# A nanobody against a Thermococcus nucleotidyltransferase

The starting design is a nanobody that sits on a *Thermococcus* nucleotidyltransferase mainly through CDR2 and CDR3, with help from its framework and CDR1.

Target: MKEKELIKETVVEVCRELGIGLEDIILFGSRARGDFRKDSDWDILIVTGRELSWRERLHLSGEIRKRLAKRGMPIDVLIISREKLDKLKNDPGYVYSYALSEGIRV

Starting nanobody: QVQLQESGGGSVQAGGSLTLSCAASGYTSSIIGDGWFRQAPGKENEGVAAIYPLLGTTTYADSVKGRFTISRDNAKDTVYLRMNSLKPEDTAIYYCASEQNILGGGGKYDYWGQGTQVTVSS

Numbering is sequential along each chain rather than by an antibody scheme. All structures and outcomes here come from computation, and none has been measured.

In CDR2, Tyr52 lies on target Tyr94 and Val95, Leu55 on target Phe28 and Asp43, and Thr57 and Thr59 on target Tyr98. Framework Phe37 and CDR3 Tyr109 cover target Gly93 and Tyr94. The glycine-rich middle of CDR3 makes backbone hydrogen bonds with target Ile79, Lys84 and Tyr96. Each step modifies the parent, meaning the best design so far.

## The CDR2 and CDR3 faces

Carrying p.Tyr52Asn, the nanobody is predicted to be a weaker binder than the parent. The tyrosine rests against target Tyr94 and Val95 and hydrogen-bonds to their backbone, whereas the variant has no reliable pose. Asparagine is polar and much shorter, so it presumably cannot cover that surface.

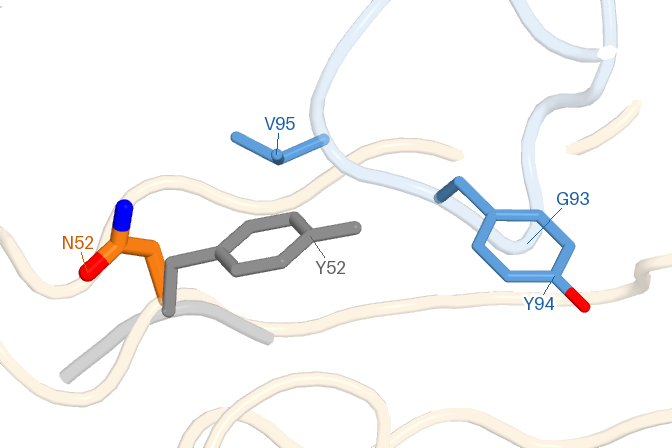
p.Tyr52Asn laid onto the parent's pose near target Gly93, Tyr94 and Val95, with the old side chain gray, the new one orange and target residues blue. The close-ups each come from a single predicted structure, whose polar contacts are dashed; the text follows the consensus of the predictions, so the two can differ.

With p.Leu55Phe, engagement with the target likely intensifies. Phenylalanine keeps the leucine's contacts with target Phe28 and Asp43 and adds Asp76 and Leu78. Binder Leu54 also reaches target Asp76, while binder Ile32 leaves target Leu78. The broad ring seems to fill this site more completely, and the variant becomes the parent.

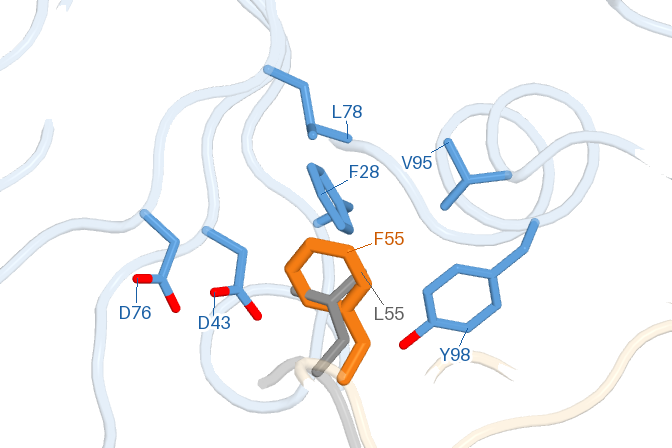
p.Leu55Phe among target Phe28, Asp43, Asp76 and Leu78.

If p.Gly106Asp and p.Tyr109His are made together, the nanobody is predicted to bind worse. In the parent, the Gly106 backbone bonds to target Lys84, and Tyr109 lies on target Gly93 and Tyr94 while bonding to the Gly93 backbone. The variant cannot be placed with confidence, and either replacement could be responsible.

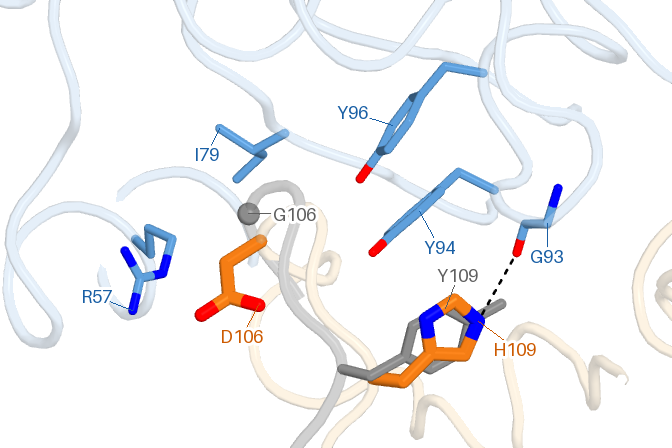
p.Gly106Asp and p.Tyr109His with target Arg57, Ile79, Gly93, Tyr94 and Tyr96.

## The polar flanks of CDR3

Checked in silico, p.Asn101Asp looks like an upgrade. The asparagine only grazes target Trp54 and Arg57, while aspartate forms a hydrogen bond to Trp54. A carboxylate is a good acceptor for an indole NH, which may explain the gain. This replacement is carried forward.

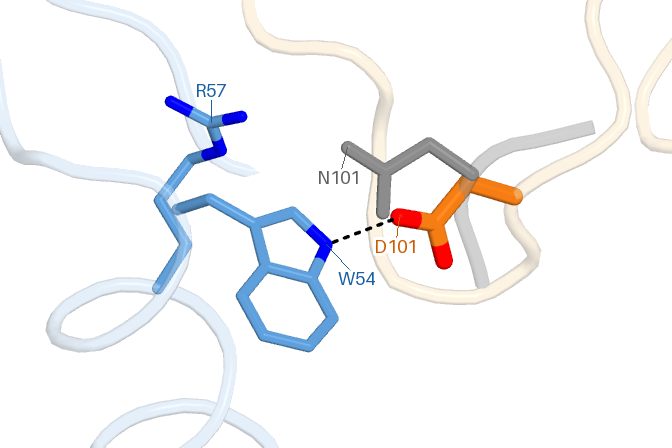
p.Asn101Asp beside target Trp54 and Arg57.

The next replacement, p.Lys108Glu, is probably neutral for predicted binding. The lysine hardly meets target Tyr94. Glutamate lies against target Lys84 and forms a salt bridge with it, but also approaches the like charge of target Glu51. The two effects may cancel, and the parent stays.

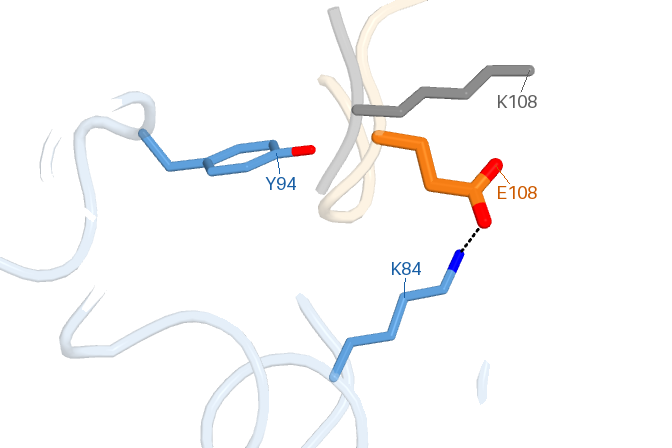
p.Lys108Glu near target Lys84 and Tyr94.

## Around the target's Pro92 to Tyr98 stretch

Carrying p.Thr59Met, the nanobody is predicted to bind more weakly than the parent. Threonine bonds to the backbone of target Pro92 and touches Tyr98. Methionine spreads over target Tyr94, Val95 and Tyr98 but has no hydroxyl to make that bond. Binder Tyr52 also loses its packing on target Tyr94, and binder Gly104 its backbone bond to target Arg57. The added nonpolar contact apparently does not repay these losses.

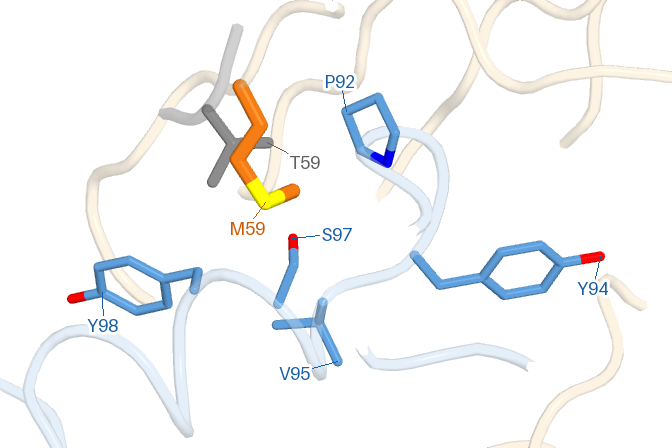
p.Thr59Met with target Pro92, Tyr94, Val95 and Tyr98.

With p.Phe55Asn and p.Gly106Trp, engagement likely fades sharply. In this parent, Phe55 touches target Phe28, Asp43, Leu78, Val95 and Tyr98, and Gly106 bonds to target Lys84. No dependable pose emerges for the variant. Stripping out a well-packed ring and forcing bulk into a glycine run could each do harm, and this step cannot separate them.

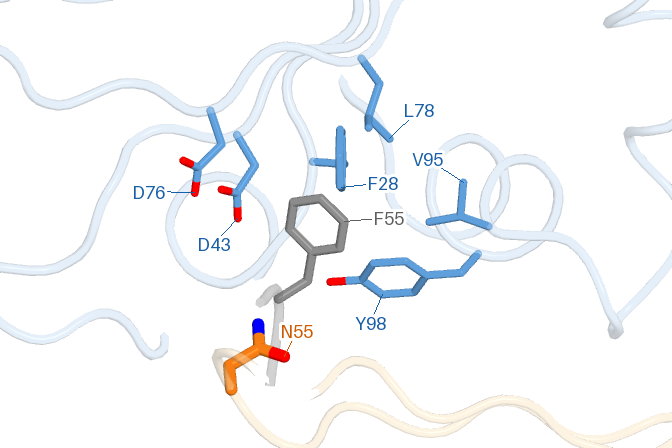
p.Phe55Asn laid onto the parent's pose among target Phe28, Asp43, Leu78, Val95 and Tyr98.

If p.Tyr52Asn is combined with p.Gly106Ala, binding is expected to be far worse. The pose is again uncertain, so neither the Tyr52 contacts with target Tyr94 and Val95 nor the Gly106 bond to target Lys84 can be followed. Asn52 was already unfavorable alone in an earlier parent, which leaves the alanine's share unknown.

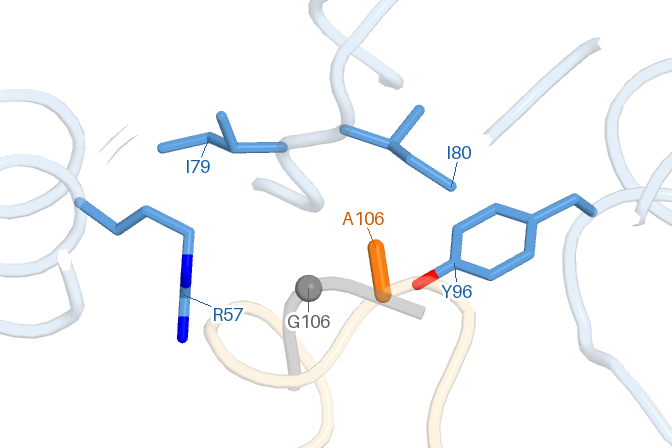
p.Gly106Ala laid onto the parent's pose near target Arg57, Ile79, Ile80 and Tyr96.

The reversion p.Phe55Leu looks like a large downgrade in silico. Leucine holds on to target Phe28 and Asp43 but gives up Leu78, Val95 and Tyr98, and binder Gly104 loses its bond to target Arg57. Hydrophobicity alone seems insufficient here: the ring's reach lets it link the target's strands to its helix.

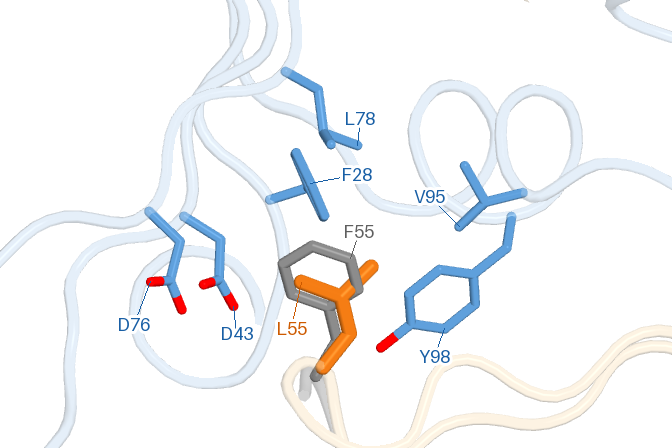
p.Phe55Leu with target Phe28, Asp43, Leu78, Val95 and Tyr98.

The p.Tyr52Ile variant is expected to be a much worse binder. Isoleucine still touches target Val95, but the packing on Tyr94 and the bond to the Val95 backbone both go. A short, branched side chain appears unable to stand in for the flat ring.

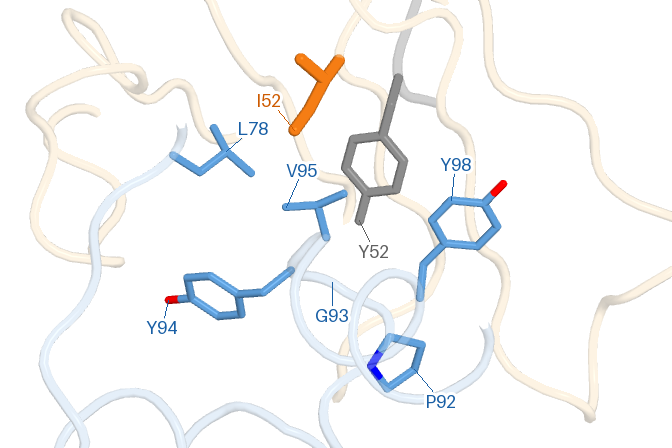
p.Tyr52Ile near target Tyr94 and Val95.

Carrying p.Tyr109Trp, the nanobody is predicted to be far weaker than the parent. Tyrosine fits against target Gly93 and Tyr94 and bonds to the Gly93 backbone, while the tryptophan variant has no trustworthy pose. The indole may be too wide, and it lacks the hydroxyl, so an aromatic ring as such is apparently not enough.

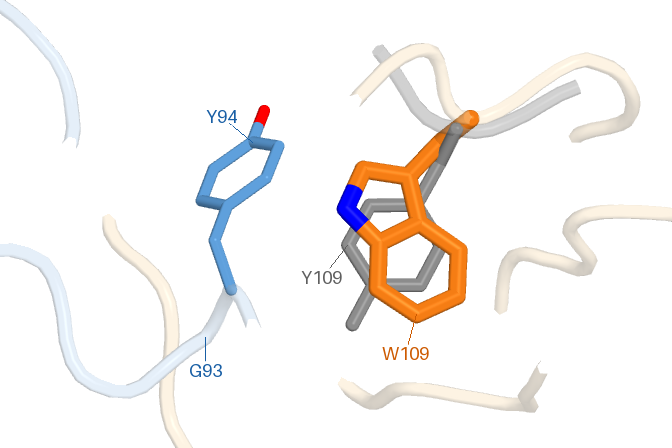
p.Tyr109Trp beside target Gly93 and Tyr94.

With p.Tyr52Phe and p.Gly104Ile together, engagement likely intensifies greatly. Phe52 stays on target Tyr94 and Val95, though without the bond to the Val95 backbone. Ile104 keeps the glycine's backbone bond to target Arg57 and adds packing on target Trp54 and Leu58. That new hydrophobic contact is an appealing explanation, but neither replacement is tested alone, so the credit belongs to the pair. Both pass into the new parent.

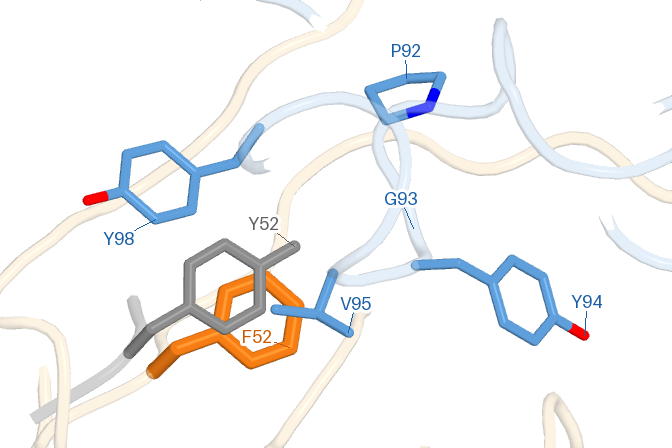
p.Tyr52Phe beside target Gly93, Tyr94 and Val95.

## The CDR3 backbone and neighboring loops

If p.Gly107Val is made, the nanobody is expected to bind worse. The glycine's backbone bond to target Tyr96 disappears, and valine merely brushes target Arg57 and Tyr96. New backbone bonds, from binder Leu103 to target Ser61 and from binder Gly105 to target Arg57 and Ile79, do not compensate. The branched side chain may push the loop out of its preferred shape.

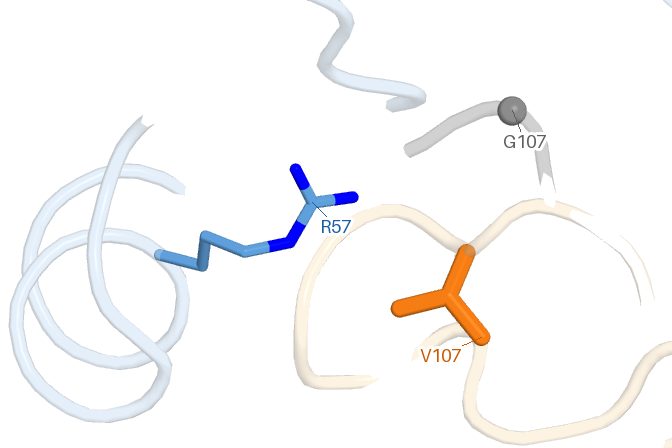
p.Gly107Val near target Arg57, with the old binder laid onto the new pose.

The pair p.Gly33Leu and p.Ile102Leu looks like a major downgrade in silico. Gly33 in CDR1 has no steady target contact, Ile102 only skims target Leu78 and Val95, and the variant gives no credible pose. Lost contacts do not explain this. Disturbed loop packing is possible, from either replacement.

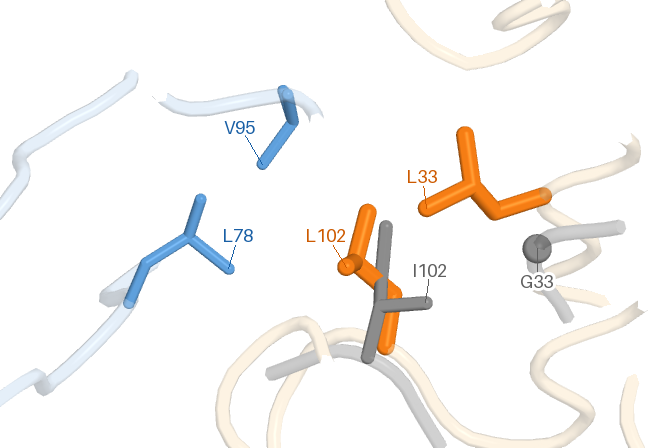
p.Ile102Leu and p.Gly33Leu with target Leu78 and Val95.

Next, p.Thr57Asn is predicted to weaken binding. Both side chains rest on target Tyr98, so the contacts offer no clear reason. Threonine's methyl group may simply suit the ring better than an amide does.

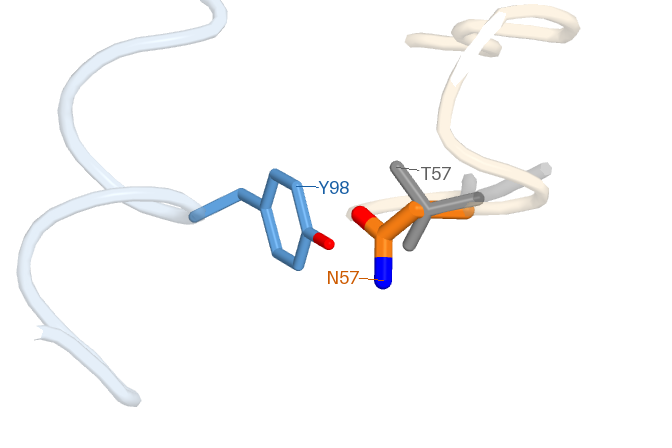
p.Thr57Asn against target Tyr98.

Carrying p.Lys108Glu, the current parent is expected to bind no differently. Glutamate again trades a glancing contact with target Tyr94 for a salt bridge to target Lys84, and binder Leu103 and Gly105 gain the backbone bonds seen with Val107. No close approach to target Glu51 appears this time, so repulsion is unlikely to be the whole story. The bridge may barely repay the cost of shedding water, and Lys108 stays.

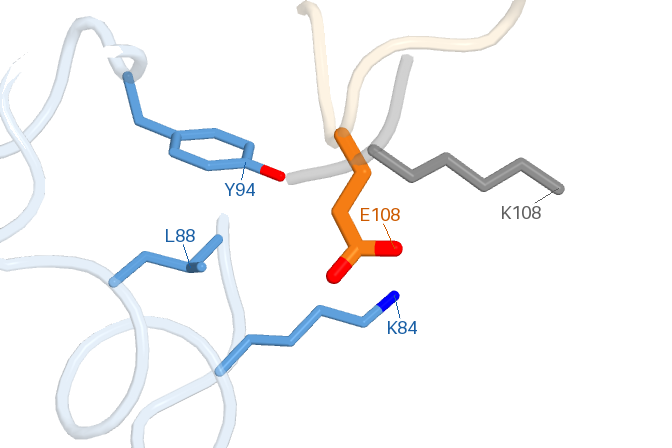
p.Lys108Glu with target Lys84, Leu88 and Tyr94.

With p.Gly105Leu, engagement likely fades sharply. Glycine and leucine alike make only marginal contact with target Arg57, so the interface does not account for the drop. The loop may need a backbone conformation that glycine adopts more easily.

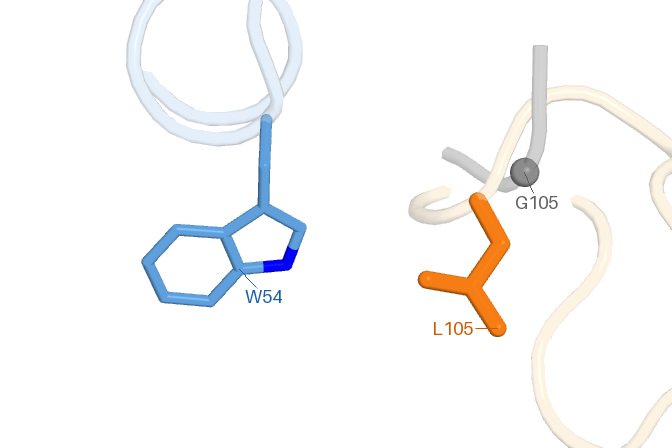
p.Gly105Leu near target Trp54.

If p.Phe52Leu is made, the nanobody is predicted to bind far worse. Leucine keeps target Val95 and reaches Leu78 but leaves Tyr94. Binder Ala50, Phe55 and Thr59 pick up target Tyr94, Asp76 and Tyr98, respectively. However, Phe55 loses target Val95 and Tyr98, and binder Gly47 loses its backbone bond to target Asp91. The ring at position 52 seems to hold its neighbors in place as well as covering the target.

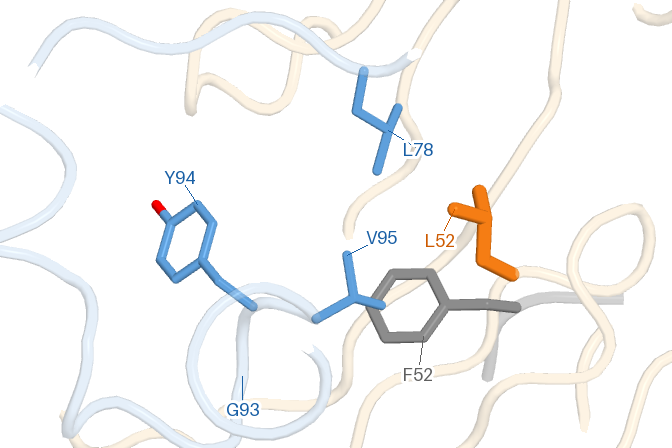
p.Phe52Leu with target Leu78, Gly93, Tyr94 and Val95.

## What this target wants

The best design carries p.Tyr52Phe, p.Leu55Phe, p.Asn101Asp and p.Gly104Ile. It is predicted to bind far better than the starting nanobody, with moderate confidence in the modelled interface.

Final nanobody: QVQLQESGGGSVQAGGSLTLSCAASGYTSSIIGDGWFRQAPGKENEGVAAIFPLFGTTTYADSVKGRFTISRDNAKDTVYLRMNSLKPEDTAIYYCASEQDILIGGGKYDYWGQGTQVTVSS

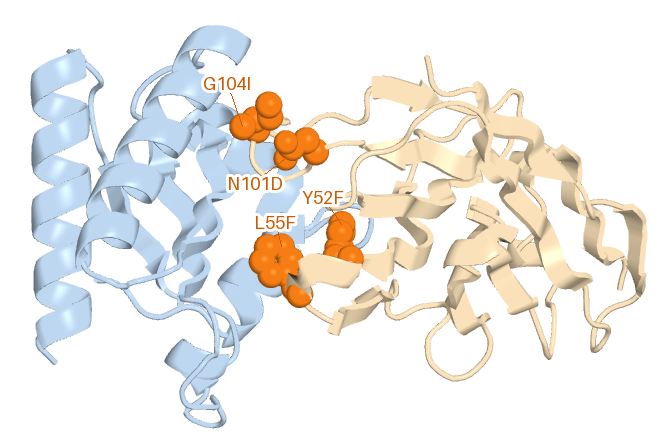
The final complex, with the target pale blue, the binder pale orange and the side chains that differ from the start as orange spheres.

The predictions favor aromatic rings around the target's Gly93 to Tyr98 stretch. Binder position 52 wants a ring on target Tyr94 and Val95, and can do without the hydroxyl, at least alongside Ile104. Position 55 wants phenylalanine, reaching from target Phe28 and Asp43 to Leu78, Val95 and Tyr98. Position 109 does best as tyrosine, covering target Gly93 and Tyr94 together with framework Phe37. Threonines suit binder positions 57, on target Tyr98, and 59, bonded to the target Pro92 backbone.

In CDR3, the models favor Ile104 against target Trp54 and Leu58, though only as tested with Phe52. They also favor Asp101, although its bond to target Trp54 is not evident in the final pose. Binder Gly105 and Gly107 are best left alone, and keeping Gly33 and Gly106 is prudent, even though they were only changed in pairs. A salt bridge from position 108 to target Lys84 brings no predicted gain. The things to avoid are aliphatic or small polar substitutes for the CDR2 rings, tryptophan at 109, methionine at 59, asparagine at 57, and added bulk in the remaining CDR3 glycines.